# Designing a minibinder against Trifolium ribonuclease H

The target was ribonuclease H from Trifolium, or possibly one domain of it.

Target sequence: MLSQQLVAWSCPPNGYVCLNVDGSLLGSPQSTGFGGLIRNSFGSFLGGFYGVASQASILYGEIMAMLHGLELCWDKGFKHVICLSDSLQTVTLVKNGVSPHHKFANEVISIRQLLDRDWNVVINHTLREGNACADMLAKIWELTLSLPL

Starting minibinder: MSRRDRDRERDRERRERRERLLERGFEKVTIEEFEEWLRRREESGSTGPFLIIFEFDDDEIVIYRFKNDGDEDALSRARLRRLARQ

Structure prediction before any mutation:
């Protein structure tokens, strides 16, 4: 029952896209990777991104994944977005705002400025299963290299 | 709205998105160029920041890579020329 609830993560309602974002520490030497994928209500992938962040912090990677993901959604013209992050801390910082003394205040402010534009964005916390950066990178790799496959 | 009209609107939106990415400092790369860039990065052991965007449309994949600080180097040279003239 509980495991099925975790796997029952469903596609967004018709007219919405789902943006899944994640950040994690990568390999050796240690660096912070981040990525995200955009899917429509049928589960089709519409776009994605991945990169390495300038700071070695999982929280920074999660914040940058959200920032870049939302920018990509805006640039693609999506007007209804559900953004899912497995970082409760990131979701909380974005929803509540931060002290200007927070070490990532500028990045959180940038996200909140994006959210203030003319579109409808819902930001929710989701459980870690299926949303790890490694899974997103594997999907990005599969899609990027799938032309011979 | 006809299918042809919807196709024209999609094409215009796609072009506008690409133009915005290029203005923001991204460059379009082929899959082969992207694979070669990844190989060189792994072989060199590079850990510097980067950002790659993938666009999926009609079974086509388009890849954009954020340019290196080459624009910063060009800007720095222009700044030095101004200072030298003063």
């Amino acid at each position: 029952m509980l495991s099925q609830q975790l796997v029952a993560w469903s596609c967004p309602p018709n007219g919405y896209v789902c943006l899944n974002v994640d950040g994690s520490l990568l390999g050796s030497p240690q660096s912070t990777g981040f990525g995200g994928l955009i899917r429509n209500s049928f589960g089709s992938f519409l776009g994605g991104f991945y990169g390495v962040a300038s700071q070695a912090s999982i929280l920074y990677g999660e914040i940058m994944a959200m920032l870049h993901g939302l920018e990509l959604c805006w640039d693609k013209g999506f007007k209804h977005v559900i953004c899912l992050s497995d970082s409760l801390q990131t979701v909380t910082l974005v929803k509540n705002g931060v002290s200007p003394h927070h070490k990532f205040a500028n990045e959180v402010i940038s996200i909140r400025q994006l959210l203030d534009r003319d579109w409808n964005v819902v930001i929710n916390h989701t459980l870690r299963e299926g949303n790890a950066c490694a899974d997103m990178l594997a999907k990005i790799w599969e899609l990027t290299l799938s032309l011979p496959l | 709205m006809s299918r042809r009209d919807r196709d024209r609107e999609r094409d215009r939106e796609r072009r506008e998105r690409r133009e915005r990415l290029l203005e923001r400092g991204f460059e379009k790369v082929t899959i082969e160029e992207f694979e070669e860039w990844l190989r060189r990065r792994e072989e060199s052991g590079s850990t510097g920041p980067f950002l790659i965007i993938f666009e999926f449309d009609d079974d086509e994949i388009v890849i954009y890579r954020f340019k290196n600080d080459g624009d910063e180097d060009a800007l720095s040279r222009a700044r030095l020329r101004r200072l030298a003239r003063q």

All structures and effects on binding described here came from computer prediction, not from experiments.

## Round 1: I31P

The I31P mutation left predicted binding essentially unchanged. Ile31, in the binder's second helix, only grazed the target's Thr144, and proline made a similarly faint contact with Leu147. Neither side chain appeared to contribute much, and the starting design remained the parent sequence.

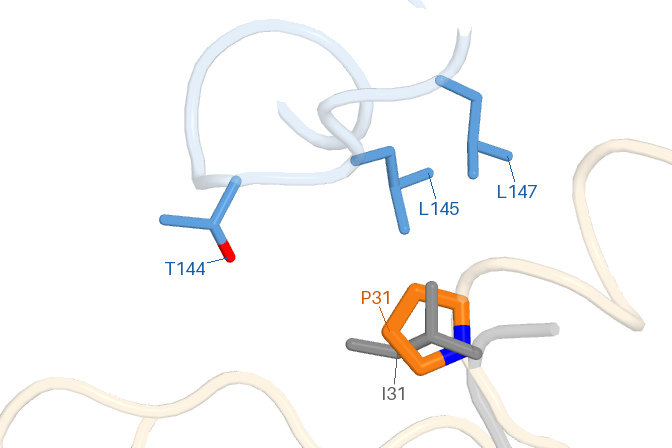
I31P near the target's Thr144, Leu145 and Leu147, with the old side chain in gray, the new one in orange and target residues in blue. In every panel, a dashed line is a polar contact in that particular model; a bond that most other predictions lack is treated as absent in the text.

## Round 2: R41F

R41F, in the same helix, was predicted to weaken binding and was dropped. Arginine had just brushed the target's Val52, while phenylalanine found no steady partner. So small a change in contacts did not explain the result, though an unused hydrophobic ring may be a poor substitute for a charged side chain.

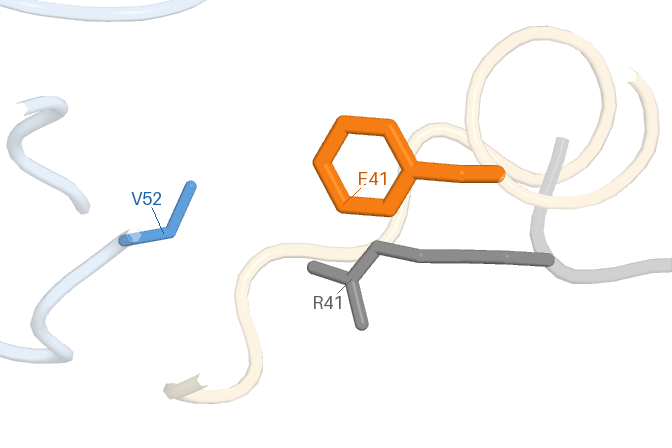
R41F beside the target's Val52.

## Round 3: F54L

The predicted effect of F54L was negative. Phe54 sat in the binder's second strand, making a backbone hydrogen bond to the target's Gly48 and packing against Gly48, Tyr50, Ile140 and Thr144. Leucine kept only the Gly48 interactions, and the binder's Phe56 lost its backbone bond to the target's Leu46. The smaller side chain probably left this surface underfilled.

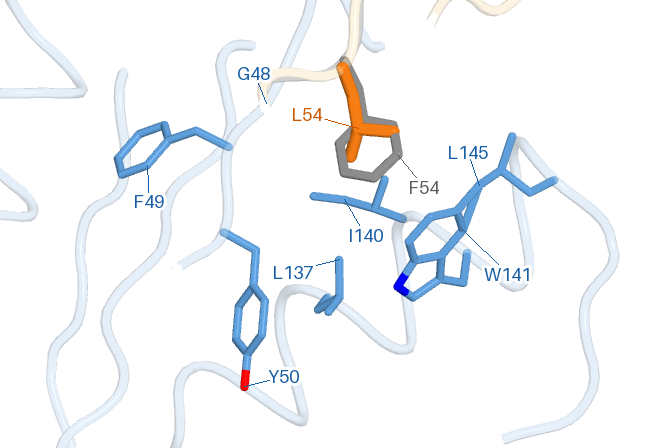
F54L among target residues including Gly48, Tyr50 and Ile140.

## Round 4: E55P

E55P was predicted to destabilize the complex severely. Glu55, in the second strand, had formed a salt bridge with the target's Lys76; with proline, the binder could not be placed reliably. Proline removes the charge, lacks a backbone NH and fits poorly within a strand, so it may have disturbed the neighboring backbone bonds too.

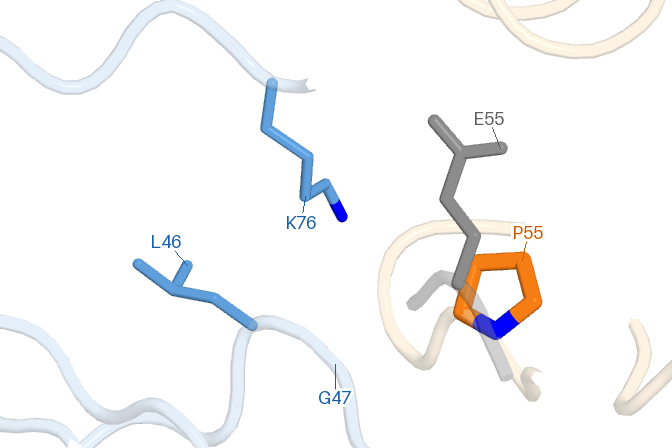
E55P with the target's Leu46, Gly47 and Lys76.

## Round 5: F34L

F34L had a neutral predicted effect and was not kept. In the second helix, phenylalanine had rested against the target's Tyr50 and Thr144, whereas leucine leaned on Trp141. The binder's Arg82 also gained a salt bridge to the target's Asp75. The new contacts may have offset the lost ones.

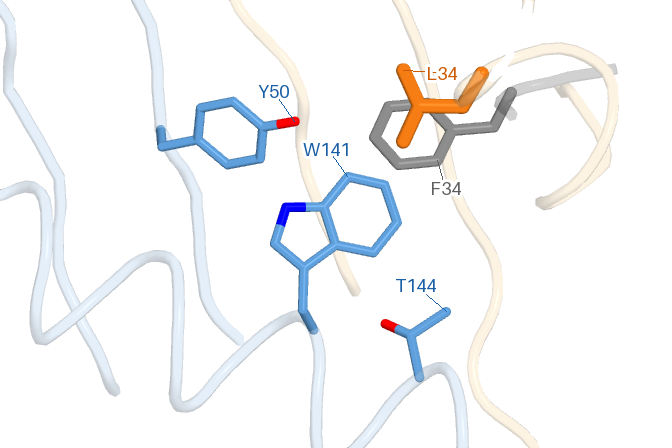
F34L near the target's Tyr50, Trp141 and Thr144.

## Round 6: P49L

For P49L, the predicted effect was strongly negative. Pro49 lay in the loop just before the second strand, against the target's Ser54, and the leucine variant had no dependable binding pose. Proline restricts its own backbone, which may have helped set the strand's path toward the target.

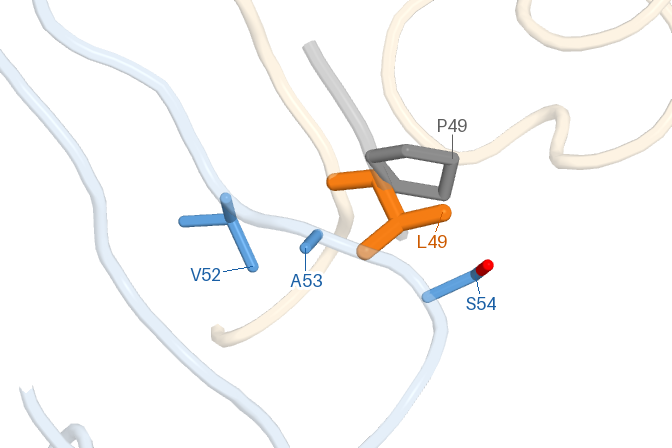
P49L alongside the target's Val52, Ala53 and Ser54.

## Round 7: F54I

F54I was predicted to weaken binding. Isoleucine preserved the backbone bond to the target's Gly48 and still reached Tyr50, Ile140 and Thr144, but it no longer packed on Gly48, and the binder shifted position. Taken with leucine, this suggested that neither branched aliphatic side chain could cover the surface as a flat ring did.

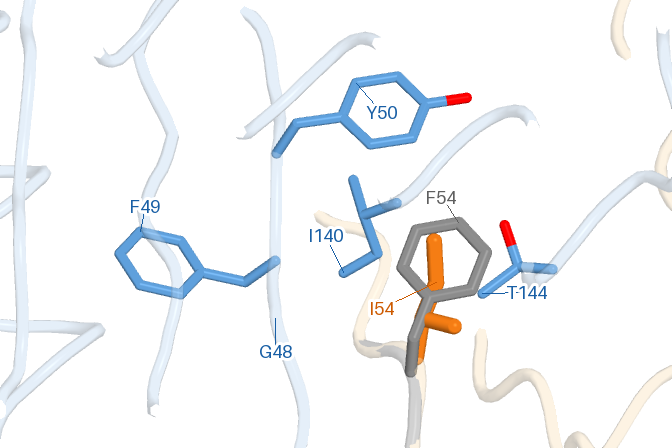
F54I with the target's Gly48, Phe49, Tyr50, Ile140 and Thr144.

## Round 8: L38Y

Introducing L38Y into the second helix was predicted to destabilize the complex. Leucine and tyrosine both packed against the target's Trp141, so the contacts offered no clear reason. The larger, more polar side chain may simply have fitted less comfortably.

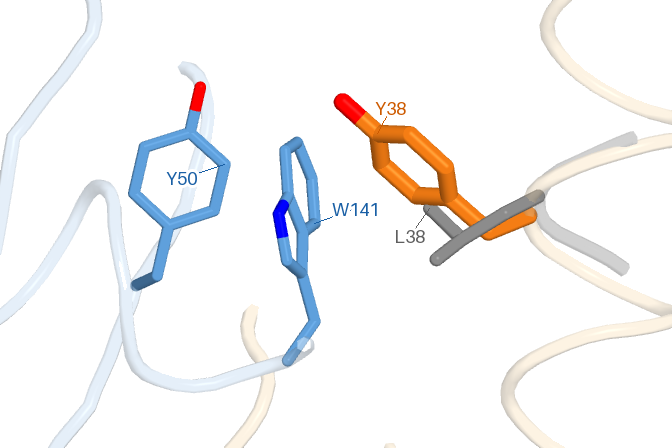
L38Y next to the target's Tyr50 and Trp141.

## Round 9: F56K

F56K had a negative predicted effect. Phe56, in the second strand, had covered the target's Phe45, Leu46, Gly47 and Leu143 while bonding to the Leu46 backbone. Lysine merely skimmed Phe45 and Leu46, and that bond disappeared. The binder also moved, taking its Arg17 away from the target's like-charged Lys76. A flexible, charged side chain seemed ill suited to this hydrophobic patch.

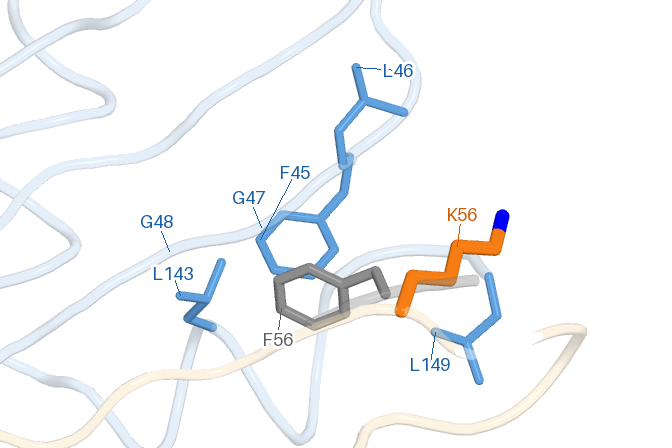
F56K among target residues including Phe45, Leu46, Gly47 and Leu143.

## Round 10: F54Y

F54Y was predicted to weaken binding sharply. Phenylalanine had fitted against the target's Gly48, Tyr50, Ile140 and Thr144, but adding a hydroxyl left no trustworthy pose. The site may lack room or a hydrogen bond partner for that group. With Leu, Ile and Tyr all rejected, it appeared to favor phenylalanine's particular size and nonpolar shape.

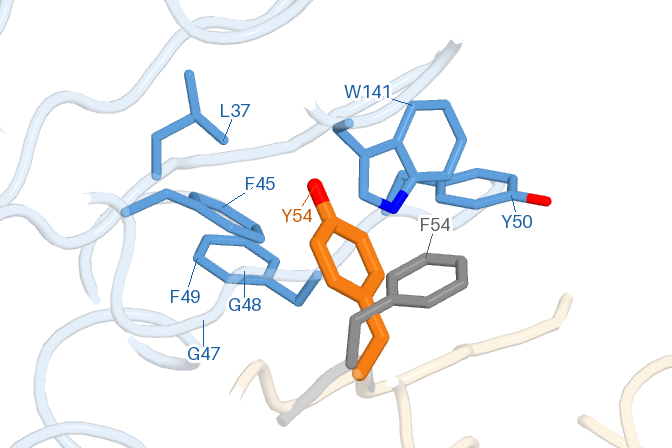
F54Y with target residues including Gly48, Phe49, Tyr50 and Trp141.

## Round 11: T47D

T47D made no appreciable difference to predicted binding. In the loop leading to the second strand, threonine and aspartate each made only glancing contact with the target's Val52. This peripheral position seemed to tolerate a negative charge without profiting from it, and threonine stayed.

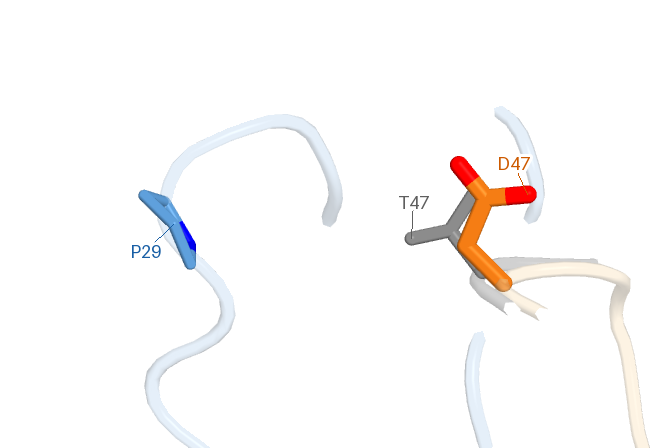
T47D near the target's Pro29.

## Round 12: K67V

The predicted effect of K67V was neutral. Neither lysine nor valine at this binder loop position touched the target consistently, which probably explains why exchanging charge for hydrophobicity mattered so little. The parent sequence was still the starting design.

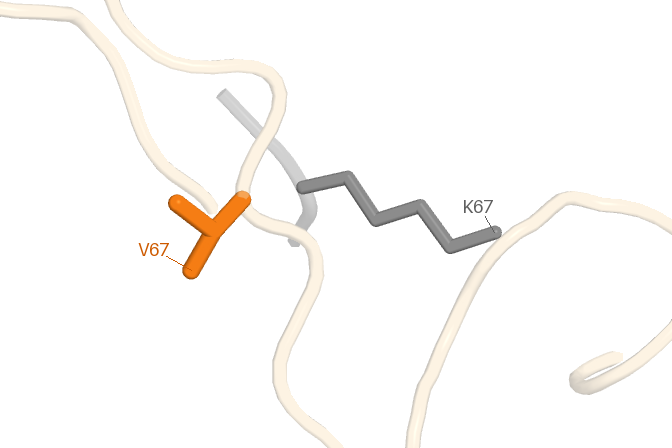
K67V, with the old binder laid onto the new pose and no target residue close enough to draw.

## Round 13: R24L

R24L was predicted to destabilize the complex greatly. From the binder's first helix, Arg24 had formed salt bridges with the target's Glu71 and Asp75. Leucine can make neither, and the variant had no well-defined placement on the target. The positive charge likely anchored this helix to the acidic patch.

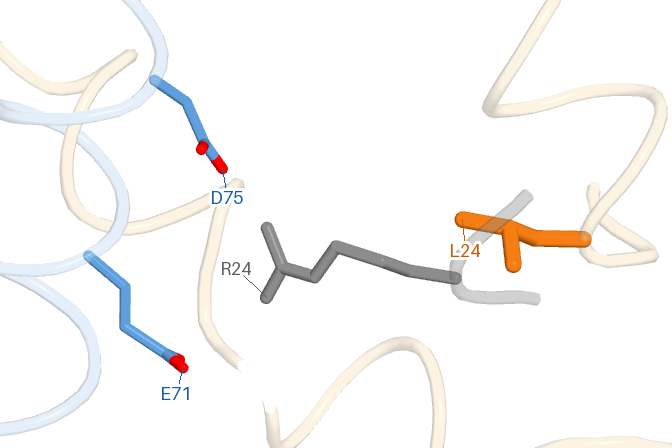
R24L, with the variant laid onto the earlier design's pose, by the target's Glu71 and Asp75.

## Round 14: E72P

E72P was predicted to strengthen binding and became the new parent sequence. Glu72, at the start of the binder's third helix, had no stable target contact, and proline only brushed the target's His68. The gains were next door, where the binder's Asp73 formed hydrogen bonds with the target's Ser54 and Tyr60, although binder Arg79 also approached the like-charged target Arg117. Proline often suits a helix's first turn and may have steadied this one in a useful position.

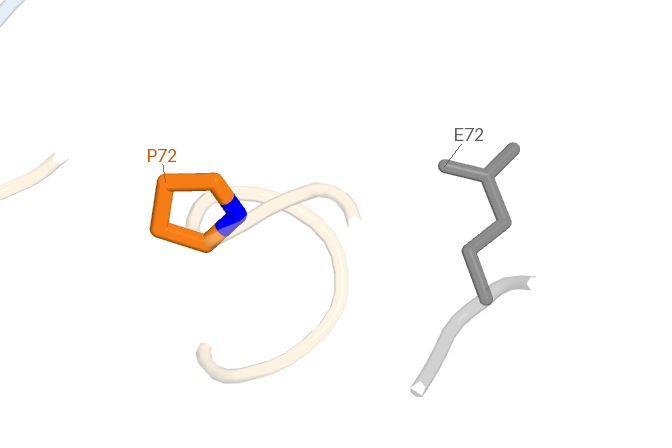
E72P, with the old binder laid onto the new pose and no target residue near enough to show.

## Round 15: F50L

Added to the E72P parent sequence, F50L had a strongly negative predicted effect. At the beginning of the second strand, leucine matched phenylalanine's packing on the target's Tyr50, Gly51 and Val52 and its backbone bond to Val52.

The differences lay elsewhere. Binder Phe34 and Phe54 came off the target's Tyr50, and binder Leu38 left Trp141, while binder Thr47 and Phe54 picked up the target's Pro29 and Phe49, respectively. The ring may have supported the surrounding packing, though these changes did not fully explain so large a drop.

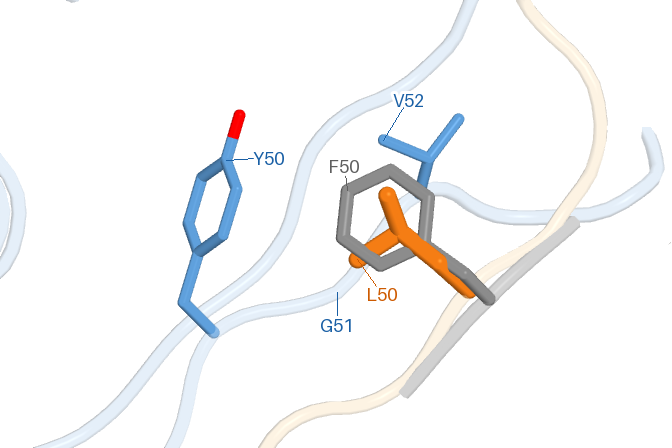
F50L against the target's Tyr50, Gly51 and Val52.

## Round 16: L75V

L75V was predicted to stabilize the complex, and it joined E72P in the parent sequence. Neither leucine nor valine in the third helix contacted the target steadily. However, binder Ser76 gained a hydrogen bond to the target's His68, and binder Arg77 gained packing and a salt bridge with Glu107.

Binder Arg79 moved away from the target's Arg117, presumably easing repulsion, while binder Arg17 and Arg79 stopped packing on the target's Asp75 and Glu71, respectively. The smaller side chain may have let the helix settle more favorably.

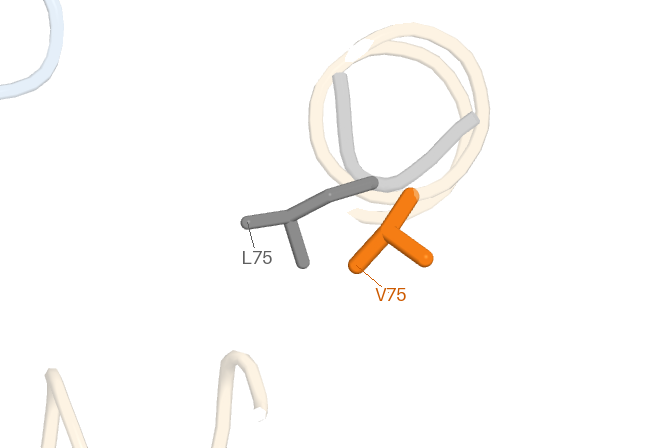
L75V, with no target residue within drawing distance.

## Round 17: L21R

With L21R, predicted binding weakened substantially, and the mutation was discarded. Leu21, in the first helix, had no lasting target contact, whereas arginine formed a salt bridge to the target's Asp75. But binder Arg79 lost its own bridge to Asp75, binder Arg24 stopped packing on Glu71, and binder Ser76 lost its bond to His68. The newcomer may have crowded an acidic patch already served by other arginines.

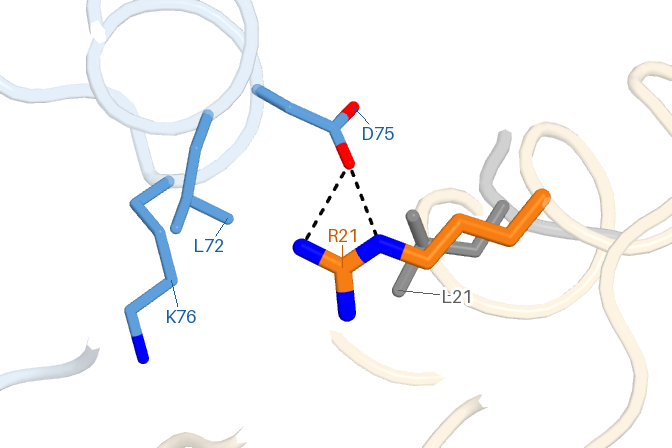
L21R beside the target's Leu72, Asp75 and Lys76.

## Round 18: L80F

The predicted effect of L80F was heavily negative, so leucine was retained. Leu80, in the third helix, nestled against the target's Leu67, Glu71 and Leu114. Phenylalanine kept these partners and added Ser110 and Arg117, yet binder Leu83 lost a backbone hydrogen bond to Arg117, and binder Arg79 returned to that like-charged residue's vicinity. The bulkier ring probably nudged the helix out of place.

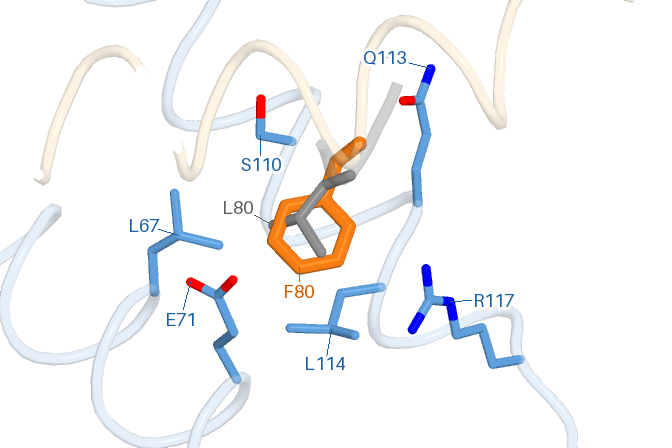
L80F with target residues including Leu67, Glu71, Ser110, Leu114 and Arg117.

## What this target wants from a binder

The best design combined E72P and L75V. It had a confidently modelled interface and was predicted to bind far better than the starting design.

Final sequence: MSRRDRDRERDRERRERRERLLERGFEKVTIEEFEEWLRRREESGSTGPFLIIFEFDDDEIVIYRFKNDGDPDAVSRARLRRLARQ

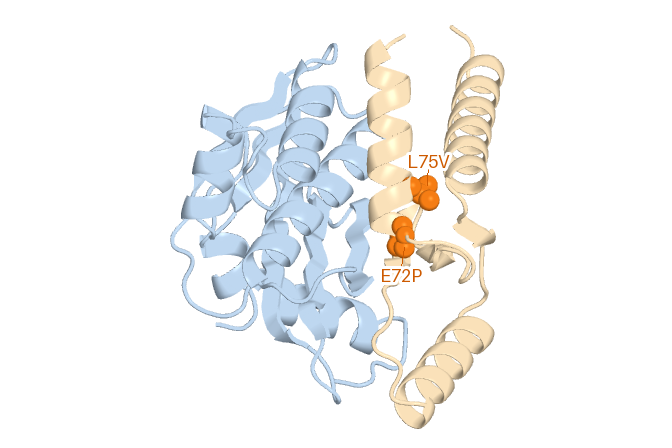
The final complex, with the target in pale blue, the binder in pale orange and the side chains changed from the start as orange spheres.

The predictions favored a binder strand paired with the target's own, with Phe50, Ile52, Phe54 and Phe56 bonding to the backbones of target Val52, Tyr50, Gly48 and Leu46. Phenylalanine outperformed every replacement tried at 50, 54 and 56. Between these, binder Leu51 and Ile53 supplied hydrophobic packing, and Glu55 met the target's Lys76. Pro49 was preferred just ahead of the strand, and leucine over tyrosine at 38.

The target's acidic Glu71 and Asp75 called for positive partners, provided by binder Arg24 along with Arg20 and Arg79. In the third helix, the favored design placed polar Asp73, Ser76 and Arg77 toward the target's Tyr60, His68 and Glu107, with the moderately sized Leu80 against Leu67 and Leu114. Pro72 and Val75 seemed to help indirectly, by positioning these neighbors.

The predictions argued against proline within the pairing strand, lysine on the hydrophobic patch at 56, an added arginine at 21, and aromatic rings at 41 or 80. The substitutions tried at 31, 34, 47 and 67 mattered little. A new contact was no guarantee of better predicted binding when it came at the expense of the surrounding ones.